Student: The target is an HMA domain-containing protein from Clostridiaceae.
Target sequence: MKSSIKIIGMKTSEDIKKIKNAVASNTGVVACEINKEKGEVSIIYDDYFSKLDKIIDSIELLGYTVV
Starting binder sequence: SLRIRKMYEIFLNNLQNIIREFFETGDEKKALKALGRAFRRVREFVSGSKKLQKLAKKYDKEVKKLLKEEDDEEEVLKQAEEMLSEIFNLLENQ

Co-folded model of the target and the binder:
Amino acid sequence: MKSSIKIIGMKTSEDIKKIKNAVASNTGVVACEINKEKGEVSIIYDDYFSKLDKIIDSIELLGYTVV
Amino acid sequence: SLRIRKMYEIFLNNLQNIIREFFETGDEKKALKALGRAFRRVREFVSGSKKLQKLAKKYDKEVKKLLKEEDDEEEVLKQAEEMLSEIFNLLENQ
């Protein structure tokens, strides 16, 4: 599965590191690519192990918003 | 209670960002989907109270209605904050 999401509040390199770590902590995530300028994250994952909503939960519980 | 207040701030910031993004972009479909996720997490956080779960479900519908009917971004933000605050005040007093 490949999903693209927009994240509100991702401004700094520290934000990017936190988001990458949160995404990677979900089982089955293969790749996470970030477009810093557009605030977009592309996630490649095996949806047998994790659903997109669970990956989104891990991001939003850090204080970011996925739209 | 420190934990409850911390979660309140996270949920409030999330809700406010969804509303602001809607008024910037006009993308109602994305906003309604994001609001559904936001209130699902509130319901999960208050899962020990059927009363608070029902209230969170009611406010999910009410914020979505406000977003469709109210043109004033600040009024939508204010009412959404009041609704979320009510849930968390009741939770803290249990």

Tutor: Everything said here about structure and binding comes from calculation; none of it was measured at the bench.

Student: The first step is R40F, in the binder's helix 2. What does trading a positive side chain for an aromatic one do?

Tutor: It is predicted to destabilize the complex, so the starting design stays the best so far. Arg40 forms a salt bridge with the target's Asp57. With Phe40, the model no longer settles on a reliable placement, so new contacts can't be read. A likely reason is that an uncharged ring cannot replace the charge pairing with an acid.

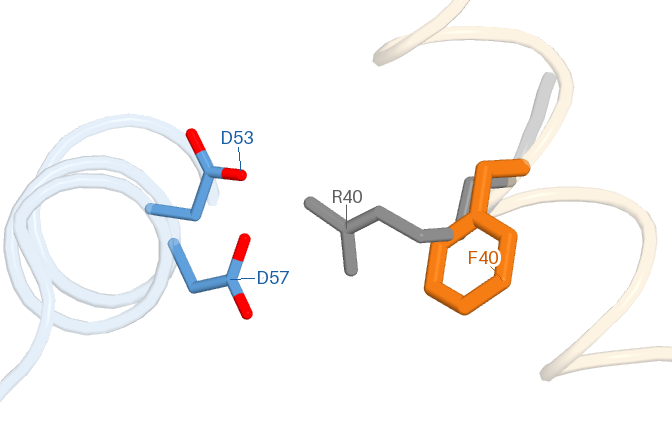
Close-up of R40F, with the old side chain in gray, the new one in orange and the target's Asp53 and Asp57 in blue. Only one of the repeated predictions is pictured each time, with dashes for its possible hydrogen bonds; a bond that most other predictions lack is treated as absent in the text.

Student: The next step is R37N, also in helix 2. Does a shorter polar residue work there?

Tutor: This substitution is predicted to be severely damaging, and it is dropped. Arg37 lies against the target's Ile56 and hydrogen-bonds to the backbone of Val66. The variant has no dependable modelled pose. Asn is polar too, but probably too short to cover both contacts.

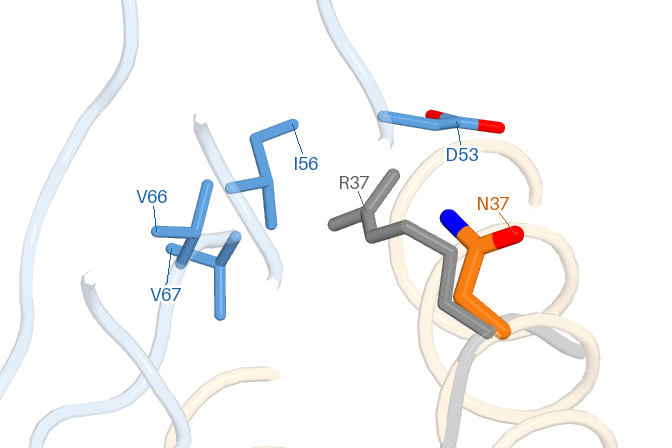
Close-up of R37N, laid onto the earlier design's pose, with the target's Asp53, Ile56, Val66 and Val67.

Student: Back to position 40, this time with R40S. How does a small polar side chain fare?

Tutor: It is predicted to destabilize the complex, and the best design so far is unchanged. Ser40 makes no lasting contact with the target, so the salt bridge to Asp57 is gone. The binder's Ile10 now packs against the target's Leu61, but that gain does not rescue the design. Ser is presumably too small, and it carries no charge to offer Asp57.

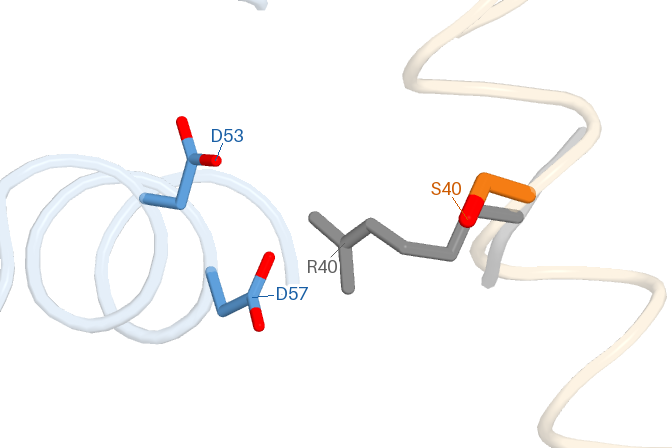
Close-up of R40S beside the target's Asp53 and Asp57.

Student: Now helix 1, with N14L. Can a greasy side chain of similar size take over from Asn14?

Tutor: No, the complex is predicted to be strongly destabilized, and Asn14 stays. Asn14 hydrogen-bonds to the target's Glu60 and Thr65. Leu cannot form side-chain hydrogen bonds, which probably matters here, although the variant's own pose is too uncertain to show what replaces them.

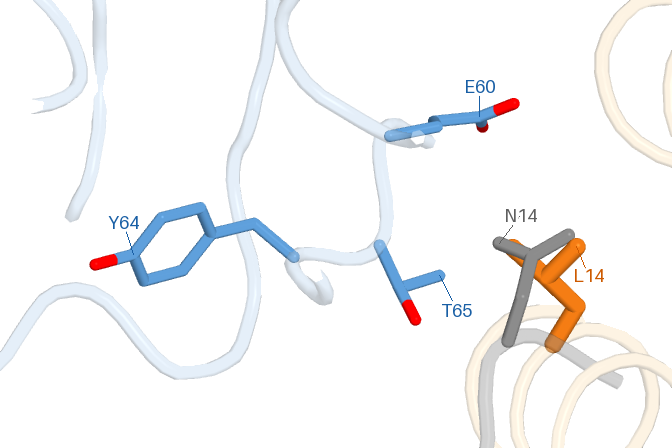
Close-up of N14L with the target's Glu60, Tyr64 and Thr65.

Student: Next is R41Q in helix 2, which removes a positive charge. What happens?

Tutor: This one is predicted to stabilize the complex, and it becomes the best design so far. Arg41 makes salt bridges with the target's Asp57 and Glu60 and packs on Glu60; Gln41 hydrogen-bonds to both acids instead. Nearby, Arg37 gains a salt bridge with Glu60, while Asn14 loses its hydrogen bond to that residue. Perhaps a neutral Gln leaves Glu60 freer to pair with Arg37.

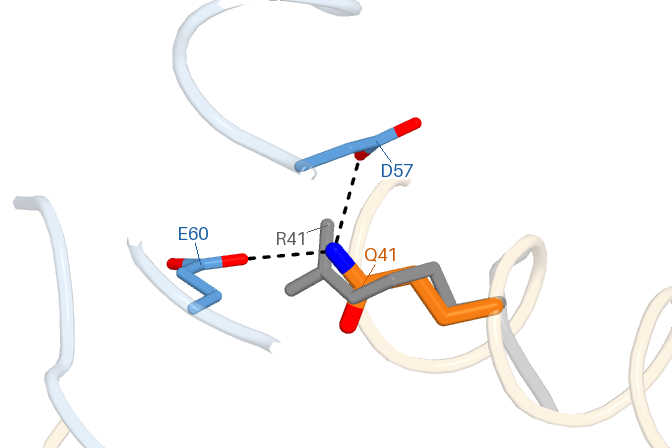
Close-up of R41Q facing the target's Asp57 and Glu60.

Student: Three substitutions come together in the next step, all in helix 2: R40W, Q41A and E44L. How does the more nonpolar helix do?

Tutor: The set is predicted to be highly damaging and is not carried forward. Before it, Arg40 pairs with Asp57 but sits near the like-charged Lys54 of the target, Gln41 hydrogen-bonds to Asp57 and Glu60, and Glu44 pairs with Lys54 while lying close to Asp57. None of the three new residues has a trustworthy placement. Losing so much polar character beside charged target residues is a plausible cause, but the shares of the three can't be separated.

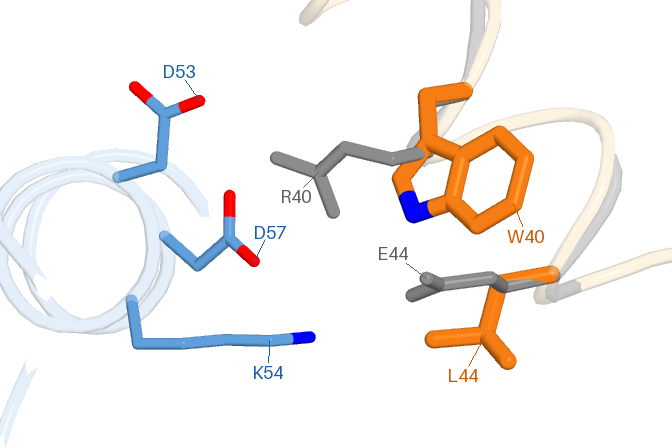
Close-up of R40W and E44L, laid onto the earlier design's pose, with the target's Asp53, Lys54 and Asp57.

Student: What about I10M in helix 1, one nonpolar side chain for another?

Tutor: It is predicted to be damaging, so Ile10 remains. Ile10 only grazes the target's Glu60, Leu61 and Gly63, whereas Met10 packs on Leu61 and Gly63. Elsewhere, the binder's Asn13 loses its hydrogen bond to the Gly63 backbone and Glu44 loses its salt bridge with Lys54. The extra nonpolar contact may not repay those polar losses.

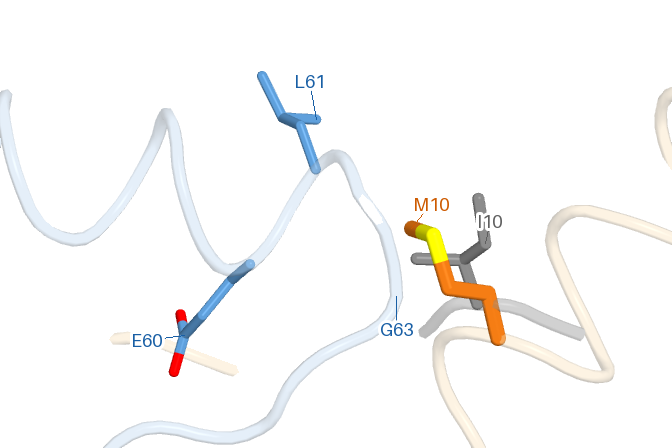
Close-up of I10M with the target's Glu60, Leu61 and Gly63.

Student: Position 14 returns with N14Q, which keeps the amide and lengthens the side chain. Is that close enough?

Tutor: Apparently not: the complex is predicted to be greatly destabilized, and the best design so far keeps Asn14. That residue hydrogen-bonds to the target's Thr65. No clear pose emerges for Gln14. Since the chemical group is the same, the added length is the likeliest problem.

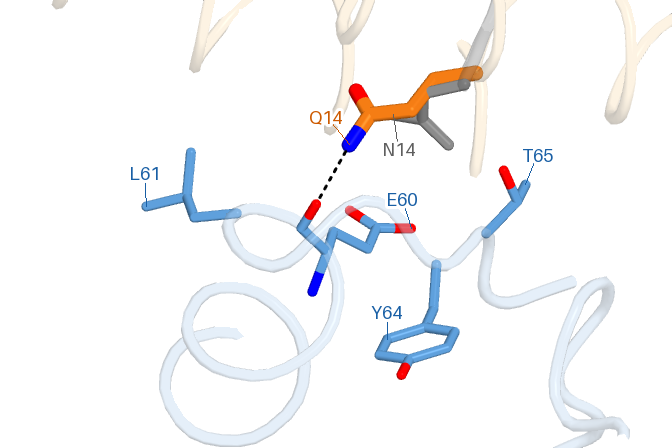
Close-up of N14Q near the target's Glu60, Leu61, Tyr64 and Thr65.

Student: One turn along helix 1, N17D swaps an amide for an acid of nearly the same size. Is it tolerated?

Tutor: It is predicted to destabilize the complex, and Asn17 is retained. The contacts don't explain why: both Asn17 and Asp17 pack on the target's Ile8 and Thr65 and hydrogen-bond to Thr65. The new negative charge is the obvious difference, but how it does harm isn't visible.

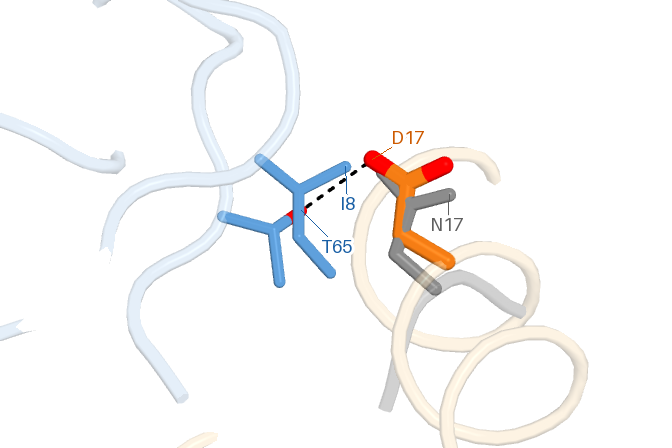
Close-up of N17D against the target's Ile8 and Thr65.

Student: The next step combines E9Y, L12K and E24K, all in helix 1. What do they do?

Tutor: Together they are predicted to be advantageous, and all three join the best design so far. Yet none of these positions has a steady contact with the target, before or after. The interface therefore gives no reason for the gain, and no single substitution can be credited with it.

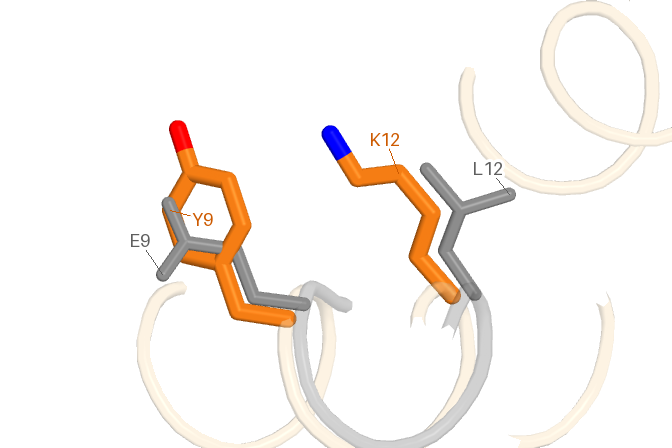
Close-up of E9Y and L12K, with no target residue near enough to be drawn.

Student: F11Y, again in helix 1, adds a hydroxyl to an aromatic ring. Does it matter?

Tutor: It is predicted to be tolerated, with essentially no change, so it is not carried forward. Phe11 makes only slight contact with the target's Leu61, and Tyr11 has no lasting contact. Ile10 also loses its packing on Gly63. A residue this marginal to the interface probably has little to give or lose.

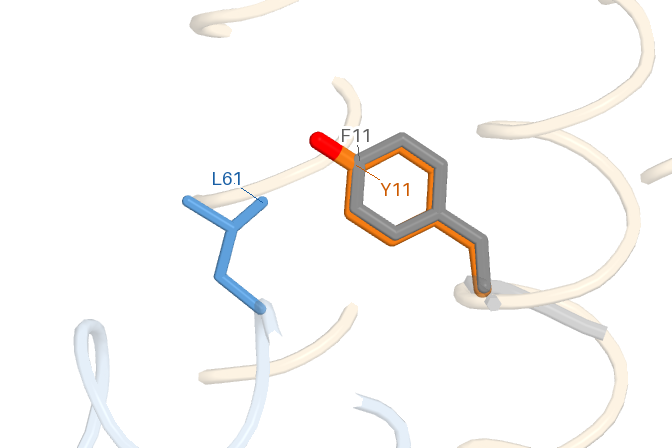
Close-up of F11Y with the target's Leu61.

Student: Then N13H in helix 1, where a ring replaces a small amide. What is the result?

Tutor: The substitution is predicted to be damaging, and Asn13 stays. Asn13 hydrogen-bonds to the backbone of the target's Gly63; His13 merely brushes Gly63 and Thr65. Ile10 loses its packing on Gly63 as well. His can hydrogen-bond, but its bulkier ring seems a poorer fit here.

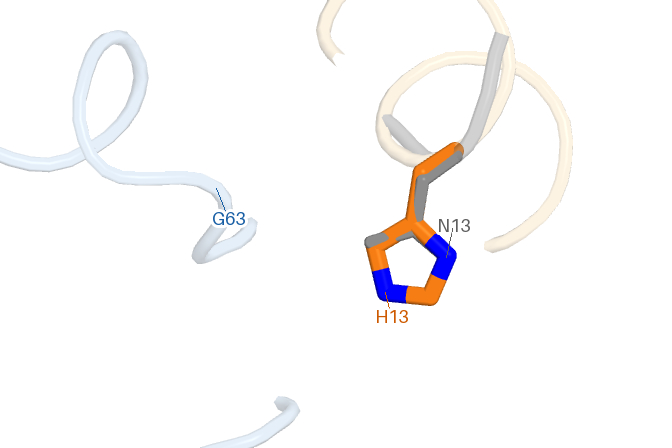
Close-up of N13H beside the target's Gly63.

Student: E21Y, farther along helix 1, gives up a negative charge for an aromatic ring. Is that a fair trade?

Tutor: It is predicted to stabilize the complex, and Tyr21 enters the best design so far. Glu21 forms a salt bridge with the target's Lys6 and packs on Ile8 and Val67. Tyr21 gives up the salt bridge but keeps the packing. An aromatic side chain plausibly suits those two nonpolar residues better than a charged one.

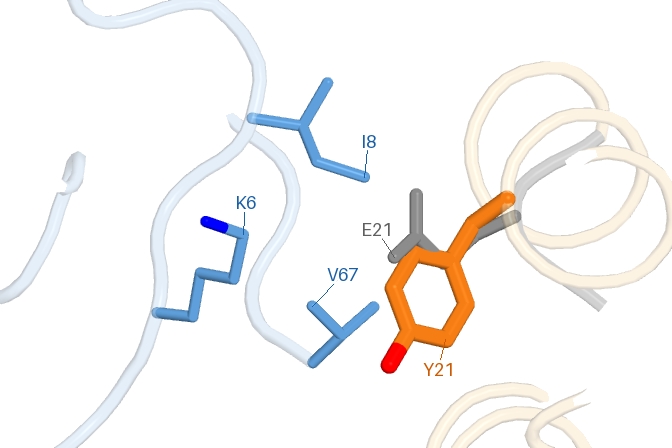
Close-up of E21Y with the target's Lys6, Ile8 and Val67.

Student: Gln worked at position 41, so what about R40Q?

Tutor: Here it is predicted to be severely damaging, and Arg40 is kept. The salt bridge with Asp57 vanishes and Gln40 finds no steady partner on the target. Arg37 also stops packing on Glu60. The neighboring positions evidently differ: a neutral polar side chain does not seem to make up for the lost charge at 40.

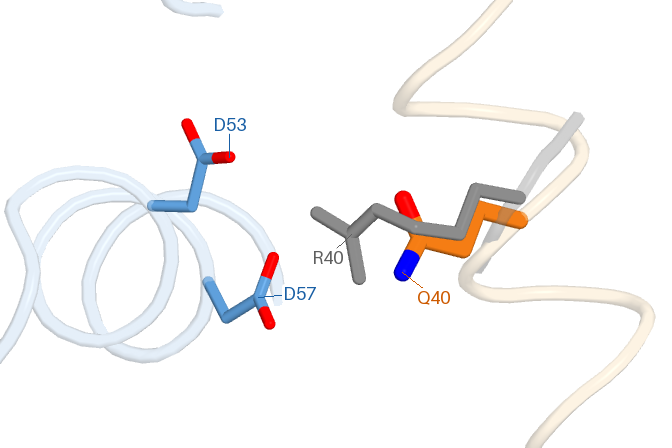
Close-up of R40Q with the target's Asp53 and Asp57.

Student: The next step joins N14R in helix 1 with G48K in a loop and L77K in helix 4. Do three added positive charges help?

Tutor: The combination is predicted to destabilize the complex, and the best design so far is unchanged. Asn14 hydrogen-bonds to and packs on Thr65; Arg14 packs on Glu60 and Thr65 and gains a salt bridge with Glu60. Positions 48 and 77 have no steady target contact either way. The new salt bridge evidently doesn't secure a better result, but the blame can't be assigned to one substitution.

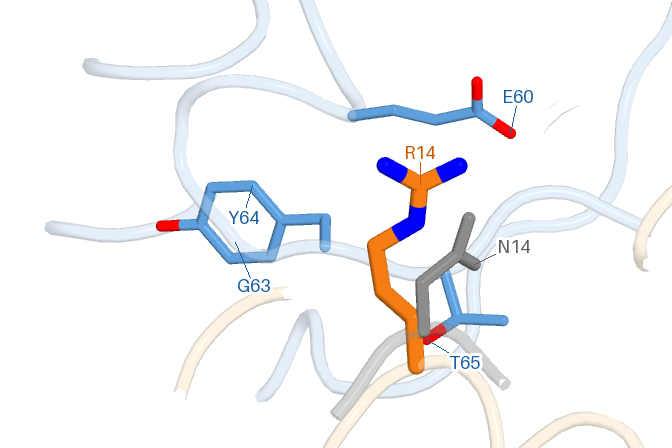
Close-up of N14R with the target's Glu60, Gly63, Tyr64 and Thr65.

Student: A34E in helix 2 puts a long acid where there was a tiny side chain. How does that go?

Tutor: It is predicted to be very damaging, so Ala34 remains. Ala34 just touches the target's Val66 and Val67, and the model can't place Glu34 with confidence. A larger, charged side chain is probably unwelcome beside two valines.

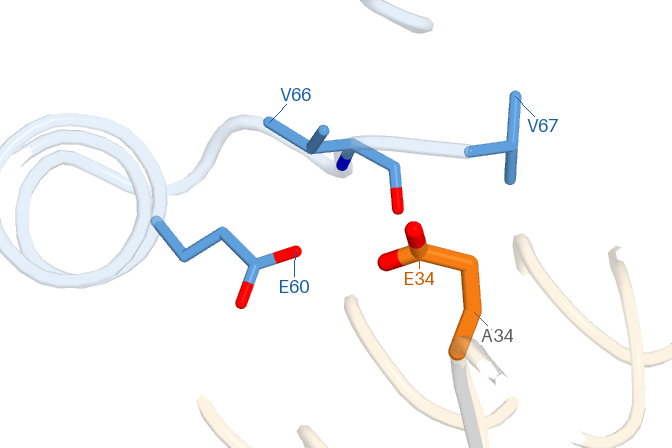
Close-up of A34E, laid onto the earlier design's pose, with the target's Glu60, Val66 and Val67.

Student: Another triple: I10H and N17A in helix 1, with E44Y in helix 2. What is the verdict?

Tutor: The set is predicted to destabilize the complex strongly and is rejected. Ile10 packs on Leu61, but His10 only skims Glu60 and Gly63. Ala17 still packs on Thr65 but loses the hydrogen bond there and the contact with Ile8. Glu44 lies near the like-charged Asp57, while Tyr44 has no steady contact. Lys30 and Ala34 newly pack on Val67 and Arg40 adds a salt bridge with Asp53, though Arg37 leaves Glu60's surface. The lost contacts may outweigh the gains, but the three effects remain tangled.

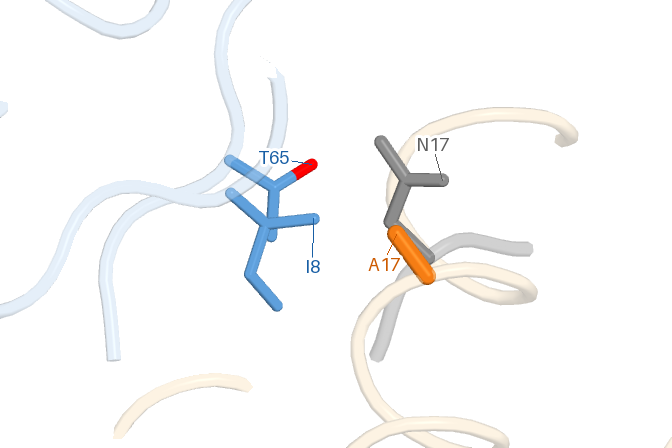
Close-up of N17A with the target's Ile8 and Thr65.

Student: R37F brings an aromatic ring to position 37. Could it use the nonpolar surface there?

Tutor: The prediction is a strongly destabilized complex, and Arg37 stays. In the best design so far, Arg37 packs on Ile56 and Glu60, forms a salt bridge with Glu60 and hydrogen-bonds to the Val66 backbone. Phe37 has no reliable pose. It could offer nonpolar surface, but not the charge or the hydrogen bond, which likely matter.

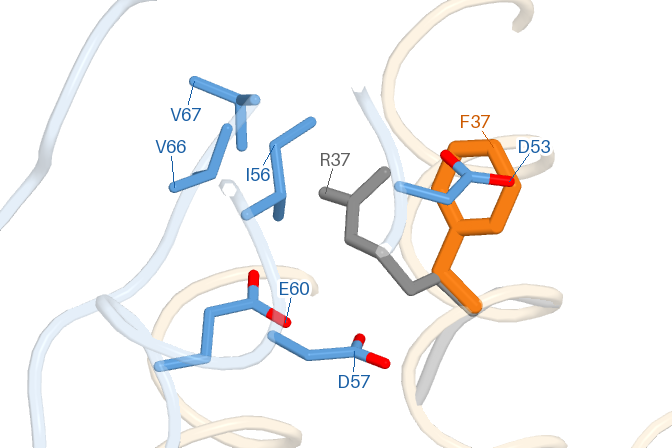
Close-up of R37F, laid onto the earlier design's pose, with the target's Asp53, Ile56, Asp57, Glu60, Val66 and Val67.

Student: And R40K, which keeps the positive charge?

Tutor: Even this is predicted to be highly damaging, and it is not kept. Lys40 makes no steady contact with the target, so the salt bridge with Asp57 is lost, and Arg37 no longer packs on Glu60. Positive charge alone appears insufficient; Arg's larger, differently shaped end group may be what suits this site.

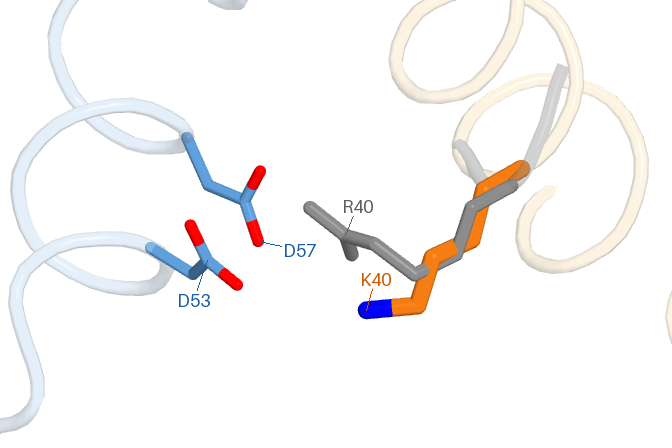
Close-up of R40K with the target's Asp53 and Asp57.

Student: Which design comes out best overall, and how does it differ from the start?

Tutor: It is the one carrying R41Q, E9Y, L12K, E24K and E21Y, and it is predicted to form a far more stable complex than the starting design.
Final binder sequence: SLRIRKMYYIFKNNLQNIIRYFFKTGDEKKALKALGRAFRQVREFVSGSKKLQKLAKKYDKEVKKLLKEEDDEEEVLKQAEEMLSEIFNLLENQ

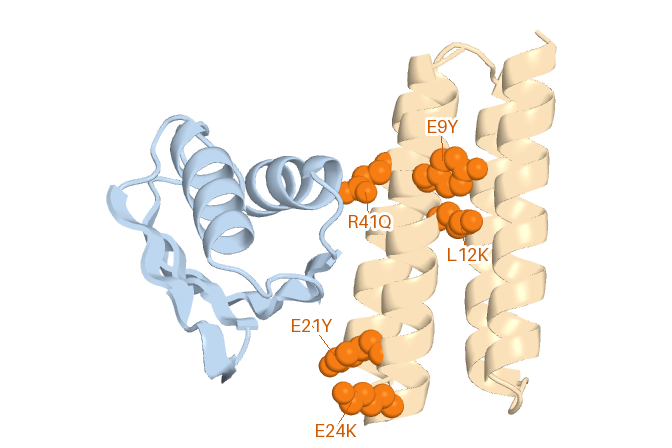
The whole final complex, with the target in pale blue, the binder in pale orange and the side chains that differ from the start as orange spheres.

Student: So what does this target want from a binder?

Tutor: The predictions favor two helices with different jobs. On helix 2, they favor Arg at 40 to pair with Asp57; Phe, Ser, Gln and Lys all do worse. They also favor Arg at 37, which combines packing on Ile56 and Glu60 with polar contacts to Glu60 and the Val66 backbone; neither Asn nor Phe replaces it. At 41, Gln is preferred to Arg, hydrogen-bonding to Asp57 and Glu60. Position 34 is best kept small, since Glu is predicted to be very damaging near Val66 and Val67.

Student: And helix 1?

Tutor: There the predictions favor compact amides: Asn13 for the Gly63 backbone, Asn14 for Thr65, and Asn17 for Thr65 and Ile8. Leu and Gln are both poor at 14, and Arg fails there in company with other changes. Asp is unfavorable at 17 even though its contacts look the same. Tyr is favored over Glu at 21, against Ile8 and Val67. Ile is preferred to Met at 10, beside Leu61.

Student: Where should the doubt stay?

Tutor: With the grouped substitutions. The gain from E9Y, L12K and E24K is shared and has no visible cause at the interface. Glu44 sits uncomfortably near Asp57, but Leu and Tyr were tried there only alongside other changes, so its best residue remains open. What the predictions warn against most clearly is giving up the arginines at 37 and 40 or the small amide at 14, even for side chains that look similar.